# Shaping a nanobody against a Streptomyces SRPBCC protein

The target is an SRPBCC family protein from *Streptomyces alkaliphilus*, possibly a single domain of it. Its site combines strands bearing exposed hydrophobic side chains with loops that carry several aspartates.

Target sequence: MLKVGSLDSPSAALTLSRPVRPFDDELMLDFLVTARGEWGRVETAVSVWVTDGLGDFLASLSEDFRGWKGSRVWKSPDHSLRVSAEHRSRGRVHLTWTLSGTDIERPWDFSCTTVHPAGEDMRHLAADVRDFLRVATE

Starting nanobody: QVQLVESGGGLVQPGGSLRLSCAASGFTSPNIIMNWYRQVPGQGLEWVTSIFYNGNSLYADSVKGRFTVSRDNPKSTVSLQMNSLKPEDTGVYYCMAFRKFAGGPKHWGQGTQVTVSS

Folding the sequences together gives this model.
Amino acid sequence: MLKVGSLDSPSAALTLSRPVRPFDDELMLDFLVTARGEWGRVETAVSVWVTDGLGDFLASLSEDFRGWKGSRVWKSPDHSLRVSAEHRSRGRVHLTWTLSGTDIERPWDFSCTTVHPAGEDMRHLAADVRDFLRVATE
Amino acid sequence: QVQLVESGGGLVQPGGSLRLSCAASGFTSPNIIMNWYRQVPGQGLEWVTSIFYNGNSLYADSVKGRFTVSRDNPKSTVSLQMNSLKPEDTGVYYCMAFRKFAGGPKHWGQGTQVTVSS
Repeated sequence: MLKVGSLDSPSAALTLSRPVRPFDDELMLDFLVTARGEWGRVETAVSVWVTDGLGDFLASLSEDFRGWKGSRVWKSPDHSLRVSAEHRSRGRVHLTWTLSGTDIERPWDFSCTTVHPAGEDMRHLAADVRDFLRVATE
Repeated sequence: QVQLVESGGGLVQPGGSLRLSCAASGFTSPNIIMNWYRQVPGQGLEWVTSIFYNGNSLYADSVKGRFTVSRDNPKSTVSLQMNSLKPEDTGVYYCMAFRKFAGGPKHWGQGTQVTVSS
């Protein structure tokens, strides 16, 4: 289980859990994303190709510690998870995590934001995500 | 009751094209991932391509640039356009569906024969 930290007190505690490969073919990796707060919890299943690079996306943010304009976005191929990154004042990266259901009859989404110091703390998050995804490959 | 029925196989010359179709019944959820596999003579079952409900897809290296998978969600059909066919593409092509994340069993069609020969 990976808990995503935040410099501030975010509206929801965000976790990644239960990484699995649903089939022997090593094509896909599944995991859960959960957001918990005083209001309750929201959870969605995320499927990615093994070659998808959430960890690589986060690592690229740590390499640009001086910042960038606008948002950088990663999204899972099933669109159940989207991560939008903005570099803001005082060297802070704001990650907005958008969780979505894929049931056409009952669509929903939920967003929460975590705040991370640029540089080393972002590098640690990227490494933690890579390790989380690597466990599913073994 | 879940059923998958492939069609569109046949005999074609090298460099030719075929379009396979898979009609799925009993699947109404966007959590269903559709796949094509093939059984090549003298080899095991080989993954060809997968497609999510939103149309995002992945291909085996051996077919990238030549094959295109698509799906029509209202009609519960998946298509495989196969271009620039080679003799090594010969085999029985199977449609397979499964539910993402801790889902139930894989559901297989009965297959359709593709033969690439001069």

Structures and outcomes alike are computed, with no experimental confirmation. Numbering runs sequentially along each chain, without an antibody scheme. Every replacement is made in the nanobody, and each step is compared with the parent sequence, the best design so far.

## Step 1. CDR2 and CDR3

Is complex formation favoured or disfavoured by Phe52→Thr, Asn54→Thr, Leu58→Arg and Lys100→His together?

Result: Disfavoured, in the prediction.

The parent's Phe52 lies against target Met28, Ser47, Trp49, Pro77 and Asp78, while its Lys100 forms a salt bridge with that aspartate. Threonine offers less surface and histidine is mostly uncharged, so either could be costly. The variant cannot be placed reliably, leaving the cause open.

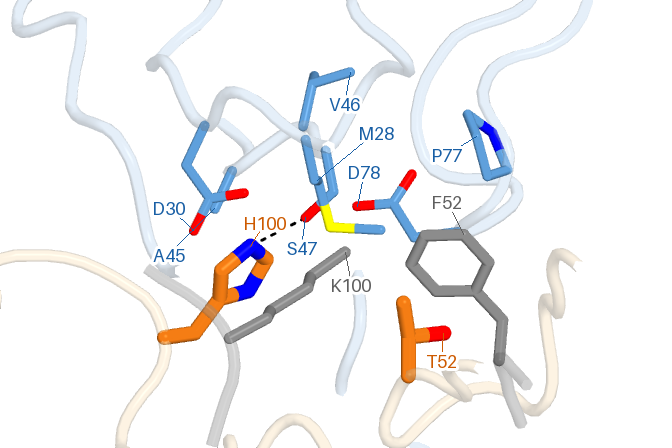
Lys100→His and Phe52→Thr near target Met28, Ser47, Pro77 and Asp78, with old side chains gray, new ones orange and target residues blue. In every panel, a dashed line is a polar contact in that particular model; the text counts only contacts that most of the models share.

## Step 2. CDR2 and CDR3

Is binding enhanced by Phe52→Trp, Asn54→Lys and Phe101→Ile?

Result: No, predicted binding is diminished.

In the parent, Asn54 hydrogen-bonds to the backbone of target Pro77, and Phe101 covers target Arg18, Val20, Asp30, Phe31, Leu32 and Ala45. Isoleucine may underfill that patch, and tryptophan may crowd position 52, but no dependable arrangement emerges to test either idea.

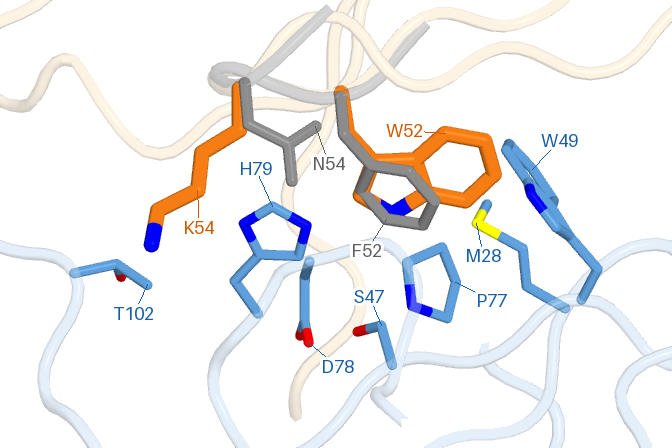
Phe52→Trp and Asn54→Lys near target Trp49, Pro77 and Asp78, with the variant laid onto the parent's pose.

## Step 3. Position 98

How does Phe98→Tyr, in CDR3, stack up against the parent sequence?

Result: Ahead of it on predicted binding.

Tyrosine keeps the ring's contacts with target Phe23 and Met28 and also reaches target Pro22. The added hydroxyl seems to extend an existing fit. Tyr98 is carried forward.

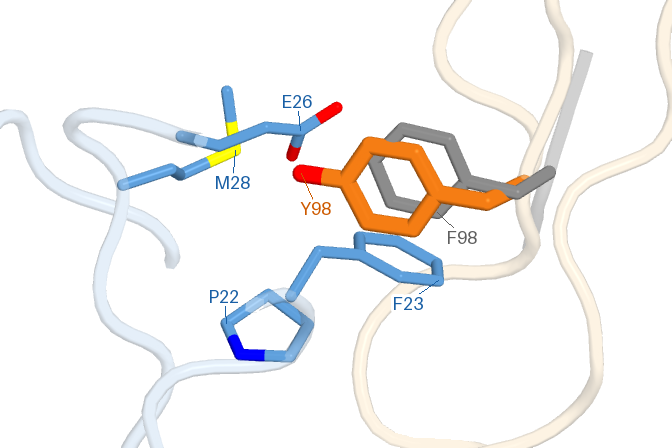
Phe98→Tyr beside target Pro22, Phe23 and Met28.

## Step 4. Position 106

Does Lys106→Tyr, in CDR3, weaken or strengthen binding?

Result: Neither; predicted binding is about steady.

Lysine rests on target Phe23. Tyrosine does too, adding packing against target Pro22 and a hydrogen bond to its backbone. The nanobody's Tyr37 and Trp108 also gain contact with Phe23, but its Tyr98 loses it, which may offset the gains. Lys106 stays.

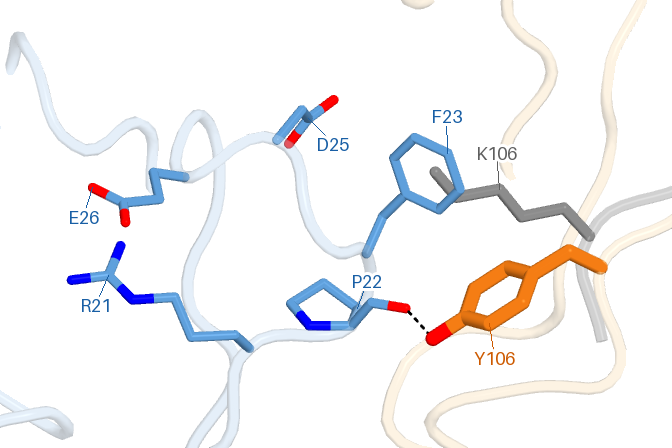
Lys106→Tyr beside target Pro22 and Phe23.

## Step 5. CDR2 and CDR3

Do Ser50→Val, Asn54→Asp, Leu58→Ala and Tyr98→Phe favour or disfavour the complex?

Result: The prediction strongly disfavours it.

The parent's Ser50 and Leu58 touch target Trp49, and its Asn54 now hydrogen-bonds to target His79. Alanine shortens the reach toward Trp49, aspartate brings negative charge near target Asp78, and Phe98 undoes step 3. With the variant's position uncertain, these remain suspects only.

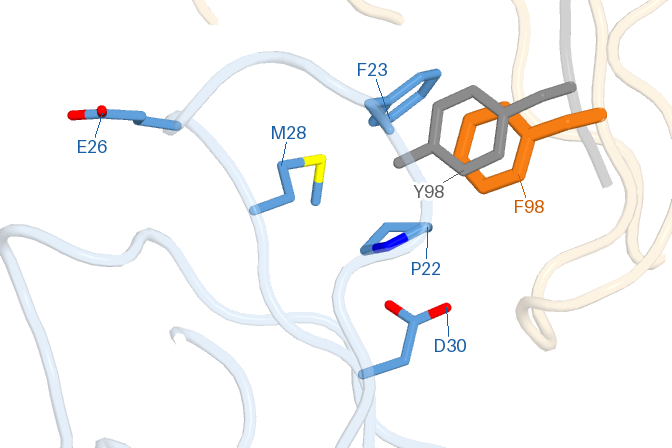
Tyr98→Phe near target Pro22, Phe23 and Met28.

## Step 6. CDR2 and CDR3

Do Ser50→Phe, Phe52→Met, Leu58→Gln and Phe101→Ile enhance binding?

Result: No, it is expected to diminish.

Three replacements alter side chains that touch target Trp49, and the fourth removes the ring lying on target Phe31 and Leu32. Losing both original phenylalanines plausibly costs packing, though no trustworthy model of the complex shows it.

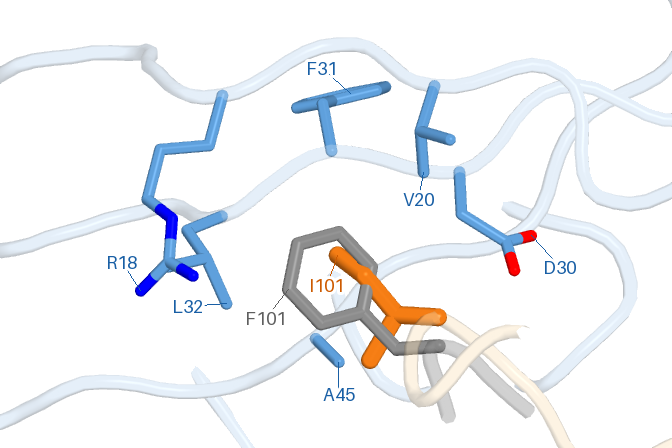
Phe101→Ile near target Val20, Phe31, Leu32 and Ala45.

## Step 7. Positions 54 and 58

Where does a variant with Asn54→Thr and Leu58→Arg, both in CDR2, stand against the parent sequence?

Result: Ahead, by computed binding.

Thr54 trades a hydrogen bond to target His79 for one to the Pro77 backbone, and nestles against Asp78 and His79. Arg58 preserves leucine's contact with target Trp49, while its charged tip hydrogen-bonds to target Thr51 and pairs with Asp52. Both are kept, with shared credit. Both also appear in step 1, which suggests that the trouble there lies at position 52 or 100.

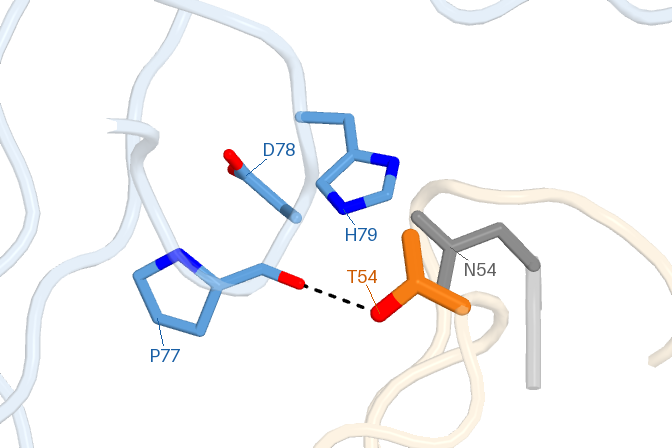
Asn54→Thr beside target Pro77, Asp78 and His79.

## Step 8. CDR2 and CDR3

Do Asn56→Asp, Ser57→Pro, Phe101→Val and Lys106→Tyr weaken or strengthen binding?

Result: They weaken it greatly in the model.

Val101 makes a backbone hydrogen bond to target Asp30 but falls short of target Arg18 and Phe31. Asp56 loses the hydrogen bond to the target's Pro77 backbone, and Tyr106 engages target Pro22 while leaving Phe23. Position 57 only grazes the target either way, though proline could strain CDR2. No single cause is isolated.

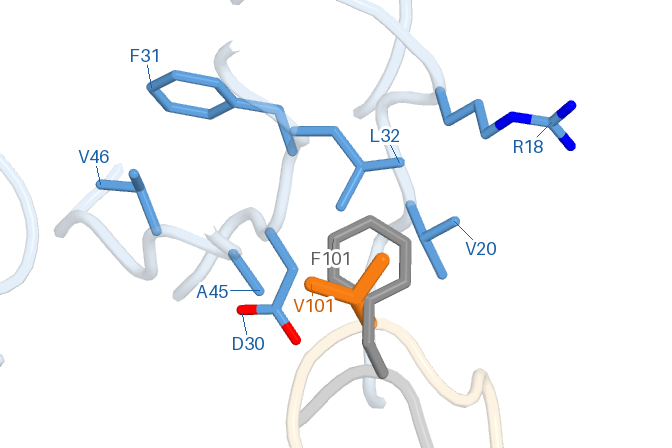
Phe101→Val near target Arg18, Asp30, Phe31 and Leu32.

## Step 9. CDR1 and CDR3

Is complex formation favoured or disfavoured by Pro30→Leu, Ala102→Arg and Lys106→Tyr?

Result: Favoured, according to the prediction.

Tyr106 bonds to the target's Pro22 backbone and rests on Phe23. Leu30 keeps contact with target Ile104 but leaves Thr102, and the nanobody's position 102 has no lasting contact before or after. Its Asn56 switches hydrogen-bond partner from target Pro77 to Trp49. Tyr106 alone is level in step 4, and these contacts do not clearly explain the gain. All three replacements go forward.

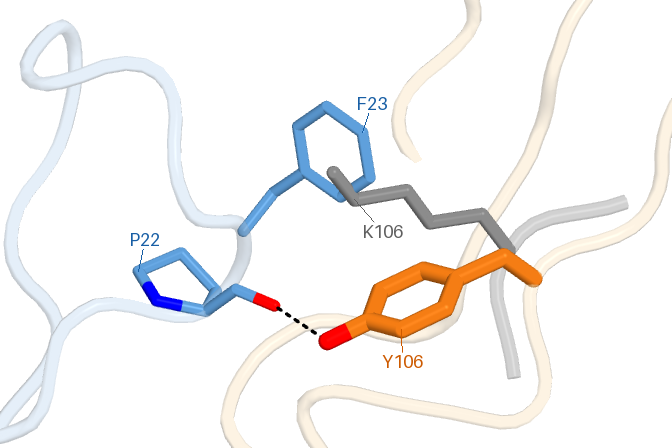
Lys106→Tyr against target Pro22 and Phe23.

## Step 10. Position 56

Is binding enhanced by Asn56→Leu, in CDR2?

Result: No, predicted binding is sharply diminished.

Leucine is similar in size and still touches target Pro77, but cannot make asparagine's hydrogen bond to target Trp49. This lone replacement suggests that the position needs a polar group. Asn56 stays.

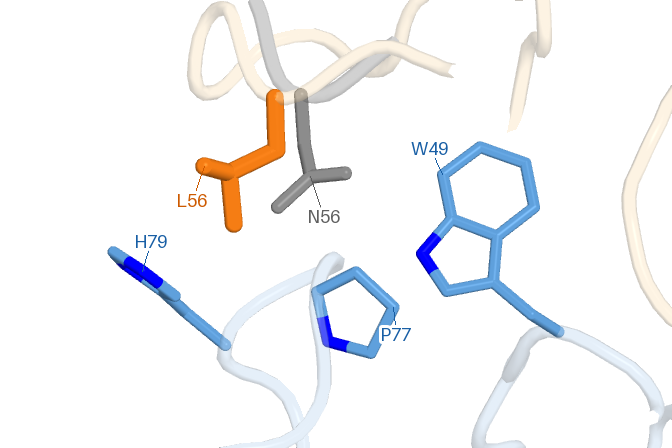
Asn56→Leu near target Trp49 and Pro77.

## Step 11. Position 58

How does Arg58→Gly stack up against the parent sequence?

Result: Behind it on modelled binding.

Without a side chain, position 58 loses its salt bridge to target Asp52 and scarcely brushes target Trp49. Either loss could contribute. Arg58 is retained.

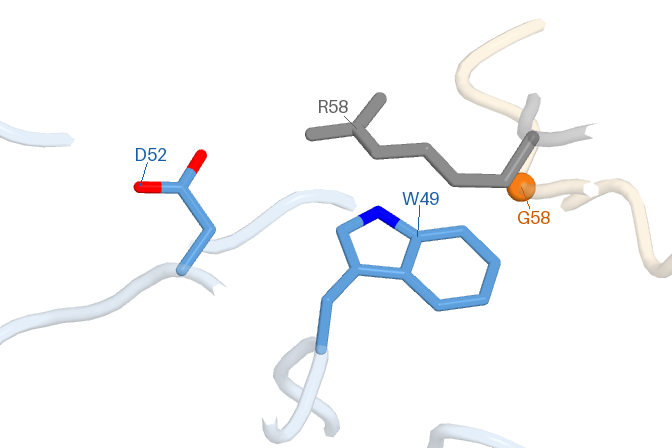
Arg58→Gly near target Trp49 and Asp52.

## Step 12. Position 30

Does Leu30→Ile, in CDR1, weaken or strengthen binding?

Result: Neither; the prediction barely moves.

Isoleucine keeps leucine's contact with target Ile104 and adds target Thr102. The position seems to accept either hydrophobic shape, and an extra contact need not bring a gain. Leu30 stays.

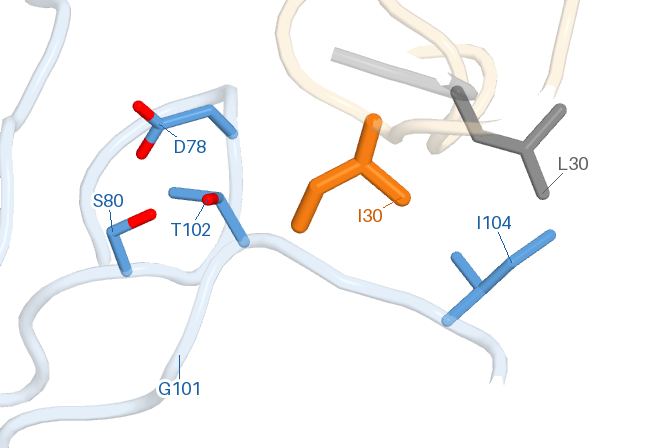
Leu30→Ile beside target Thr102 and Ile104.

## Step 13. Position 58

Does Arg58→Ile favour or disfavour complex formation?

Result: It is predicted to disfavour it heavily.

Isoleucine still lies on target Trp49, but the salt bridge to target Asp52 disappears, and the nanobody's Asn56 shifts its hydrogen bond from Trp49 back to target Pro77. Glycine and isoleucine both lack arginine's charge, so that pairing probably matters. Why isoleucine costs more is unclear. Arg58 stays.

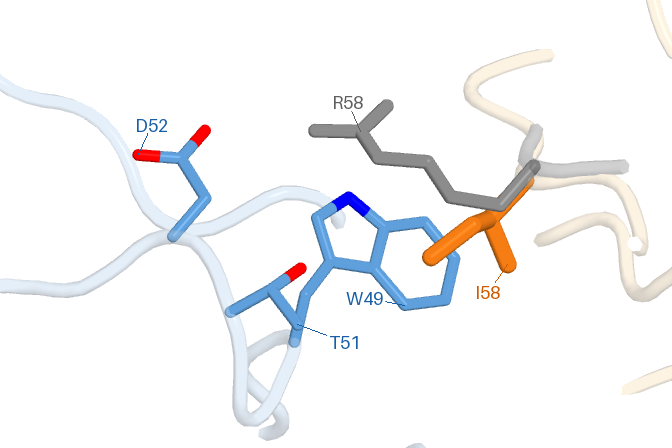
Arg58→Ile near target Trp49, Thr51 and Asp52.

## Step 14. Positions 57 and 101

Is binding enhanced by Ser57→Asn with Phe101→Val?

Result: No, computed binding is diminished.

Asn57, like serine, only skims target Trp49. Val101 keeps the backbone hydrogen bond to target Asp30 but no longer reaches target Arg18 or Val20. The nanobody's Tyr37 and Ser50 also lose their contacts with target Asp25 and Trp49, respectively. The smaller side chain at 101 is the likelier cause, though it is not tested alone.

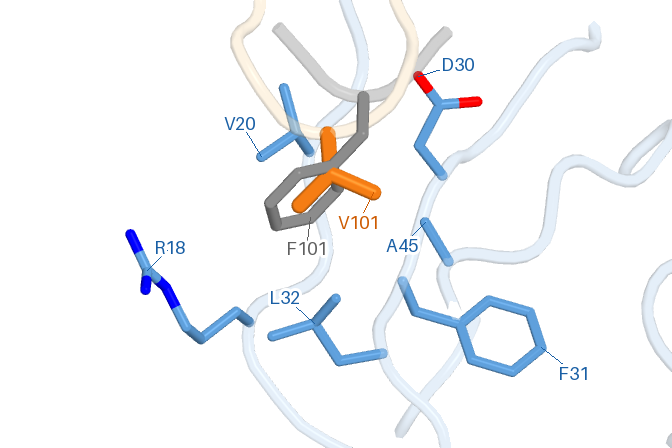
Phe101→Val near target Arg18, Val20, Asp30 and Phe31.

## Step 15. Position 106

How does Tyr106→Gly compare with the parent sequence?

Result: It falls behind in predicted binding.

Glycine gives up the hydrogen bond to the target's Pro22 backbone and the packing on Phe23, which the nanobody's Tyr37 also loses. Since lysine does about as well as tyrosine in step 4, the need may be for a side chain long enough to reach Phe23. Tyr106 stays.

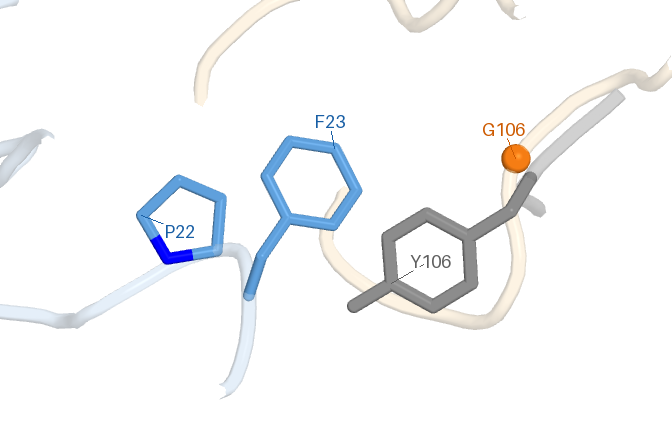
Tyr106→Gly near target Pro22 and Phe23.

## Step 16. All three CDRs

Do Ile33→Leu, Asn56→Asp, Ser57→Asn and Gly104→Pro weaken or strengthen binding?

Result: They strengthen it in the prediction.

Leu33 keeps target Met28 and adds Phe23. Asp56 retains the hydrogen bond to target Trp49 and now also packs against it. Asn57 stays marginal, and Pro104 has no lasting contact, though it may stiffen CDR3. The nanobody's Tyr98 and Lys100 gain contact with target Asp30, Tyr98 through a hydrogen bond, while its Tyr37 and Ser50 lose contacts.

All four are kept, and none can be credited alone. Asp56 and Asn57 each appear earlier alongside Val101, adding to the suspicion that valine contributes to those losses.

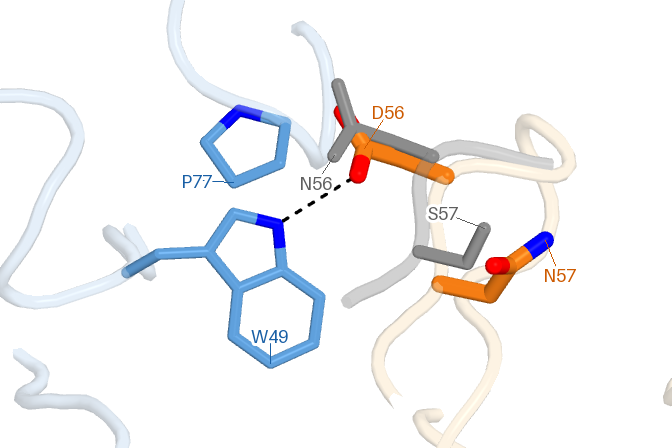
Asn56→Asp and Ser57→Asn near target Trp49 and Pro77.

## What this target wants

The design from step 16 is the overall best. Its predicted binding is far better than the starting nanobody's, and its interface is modelled with confidence.

Final nanobody: QVQLVESGGGLVQPGGSLRLSCAASGFTSLNILMNWYRQVPGQGLEWVTSIFYTGDNRYADSVKGRFTVSRDNPKSTVSLQMNSLKPEDTGVYYCMAYRKFRGPPYHWGQGTQVTVSS

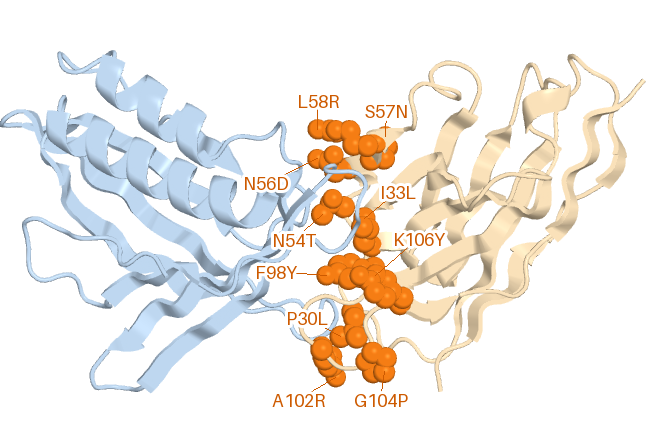
The final complex, with the target pale blue, the nanobody pale orange and side chains that differ from the start as orange spheres.

The predictions favour aromatic side chains over the target's hydrophobic patches: Phe52 against target Met28, Trp49 and Pro77, Phe101 across target Val20, Phe31 and Leu32, and Tyr98 beside target Pro22 and Phe23. Every variant replacing either phenylalanine fares worse, although always with other replacements present. Nanobody Leu33 and Tyr106 add cover on Phe23.

Around that packing, they favour matched polar groups. Arg58 pairs with target Asp52, and Lys100, never replaced alone, with target Asp78. Position 56 suits asparagine or aspartate bonding to target Trp49, and Thr54 fits the target's Pro77 loop. Position 30 accepts leucine or isoleucine.

The clearest things to avoid, by these predictions, are leucine at 56, isoleucine or glycine at 58, and glycine at 106. Shrinking Phe52 or Phe101 also looks risky.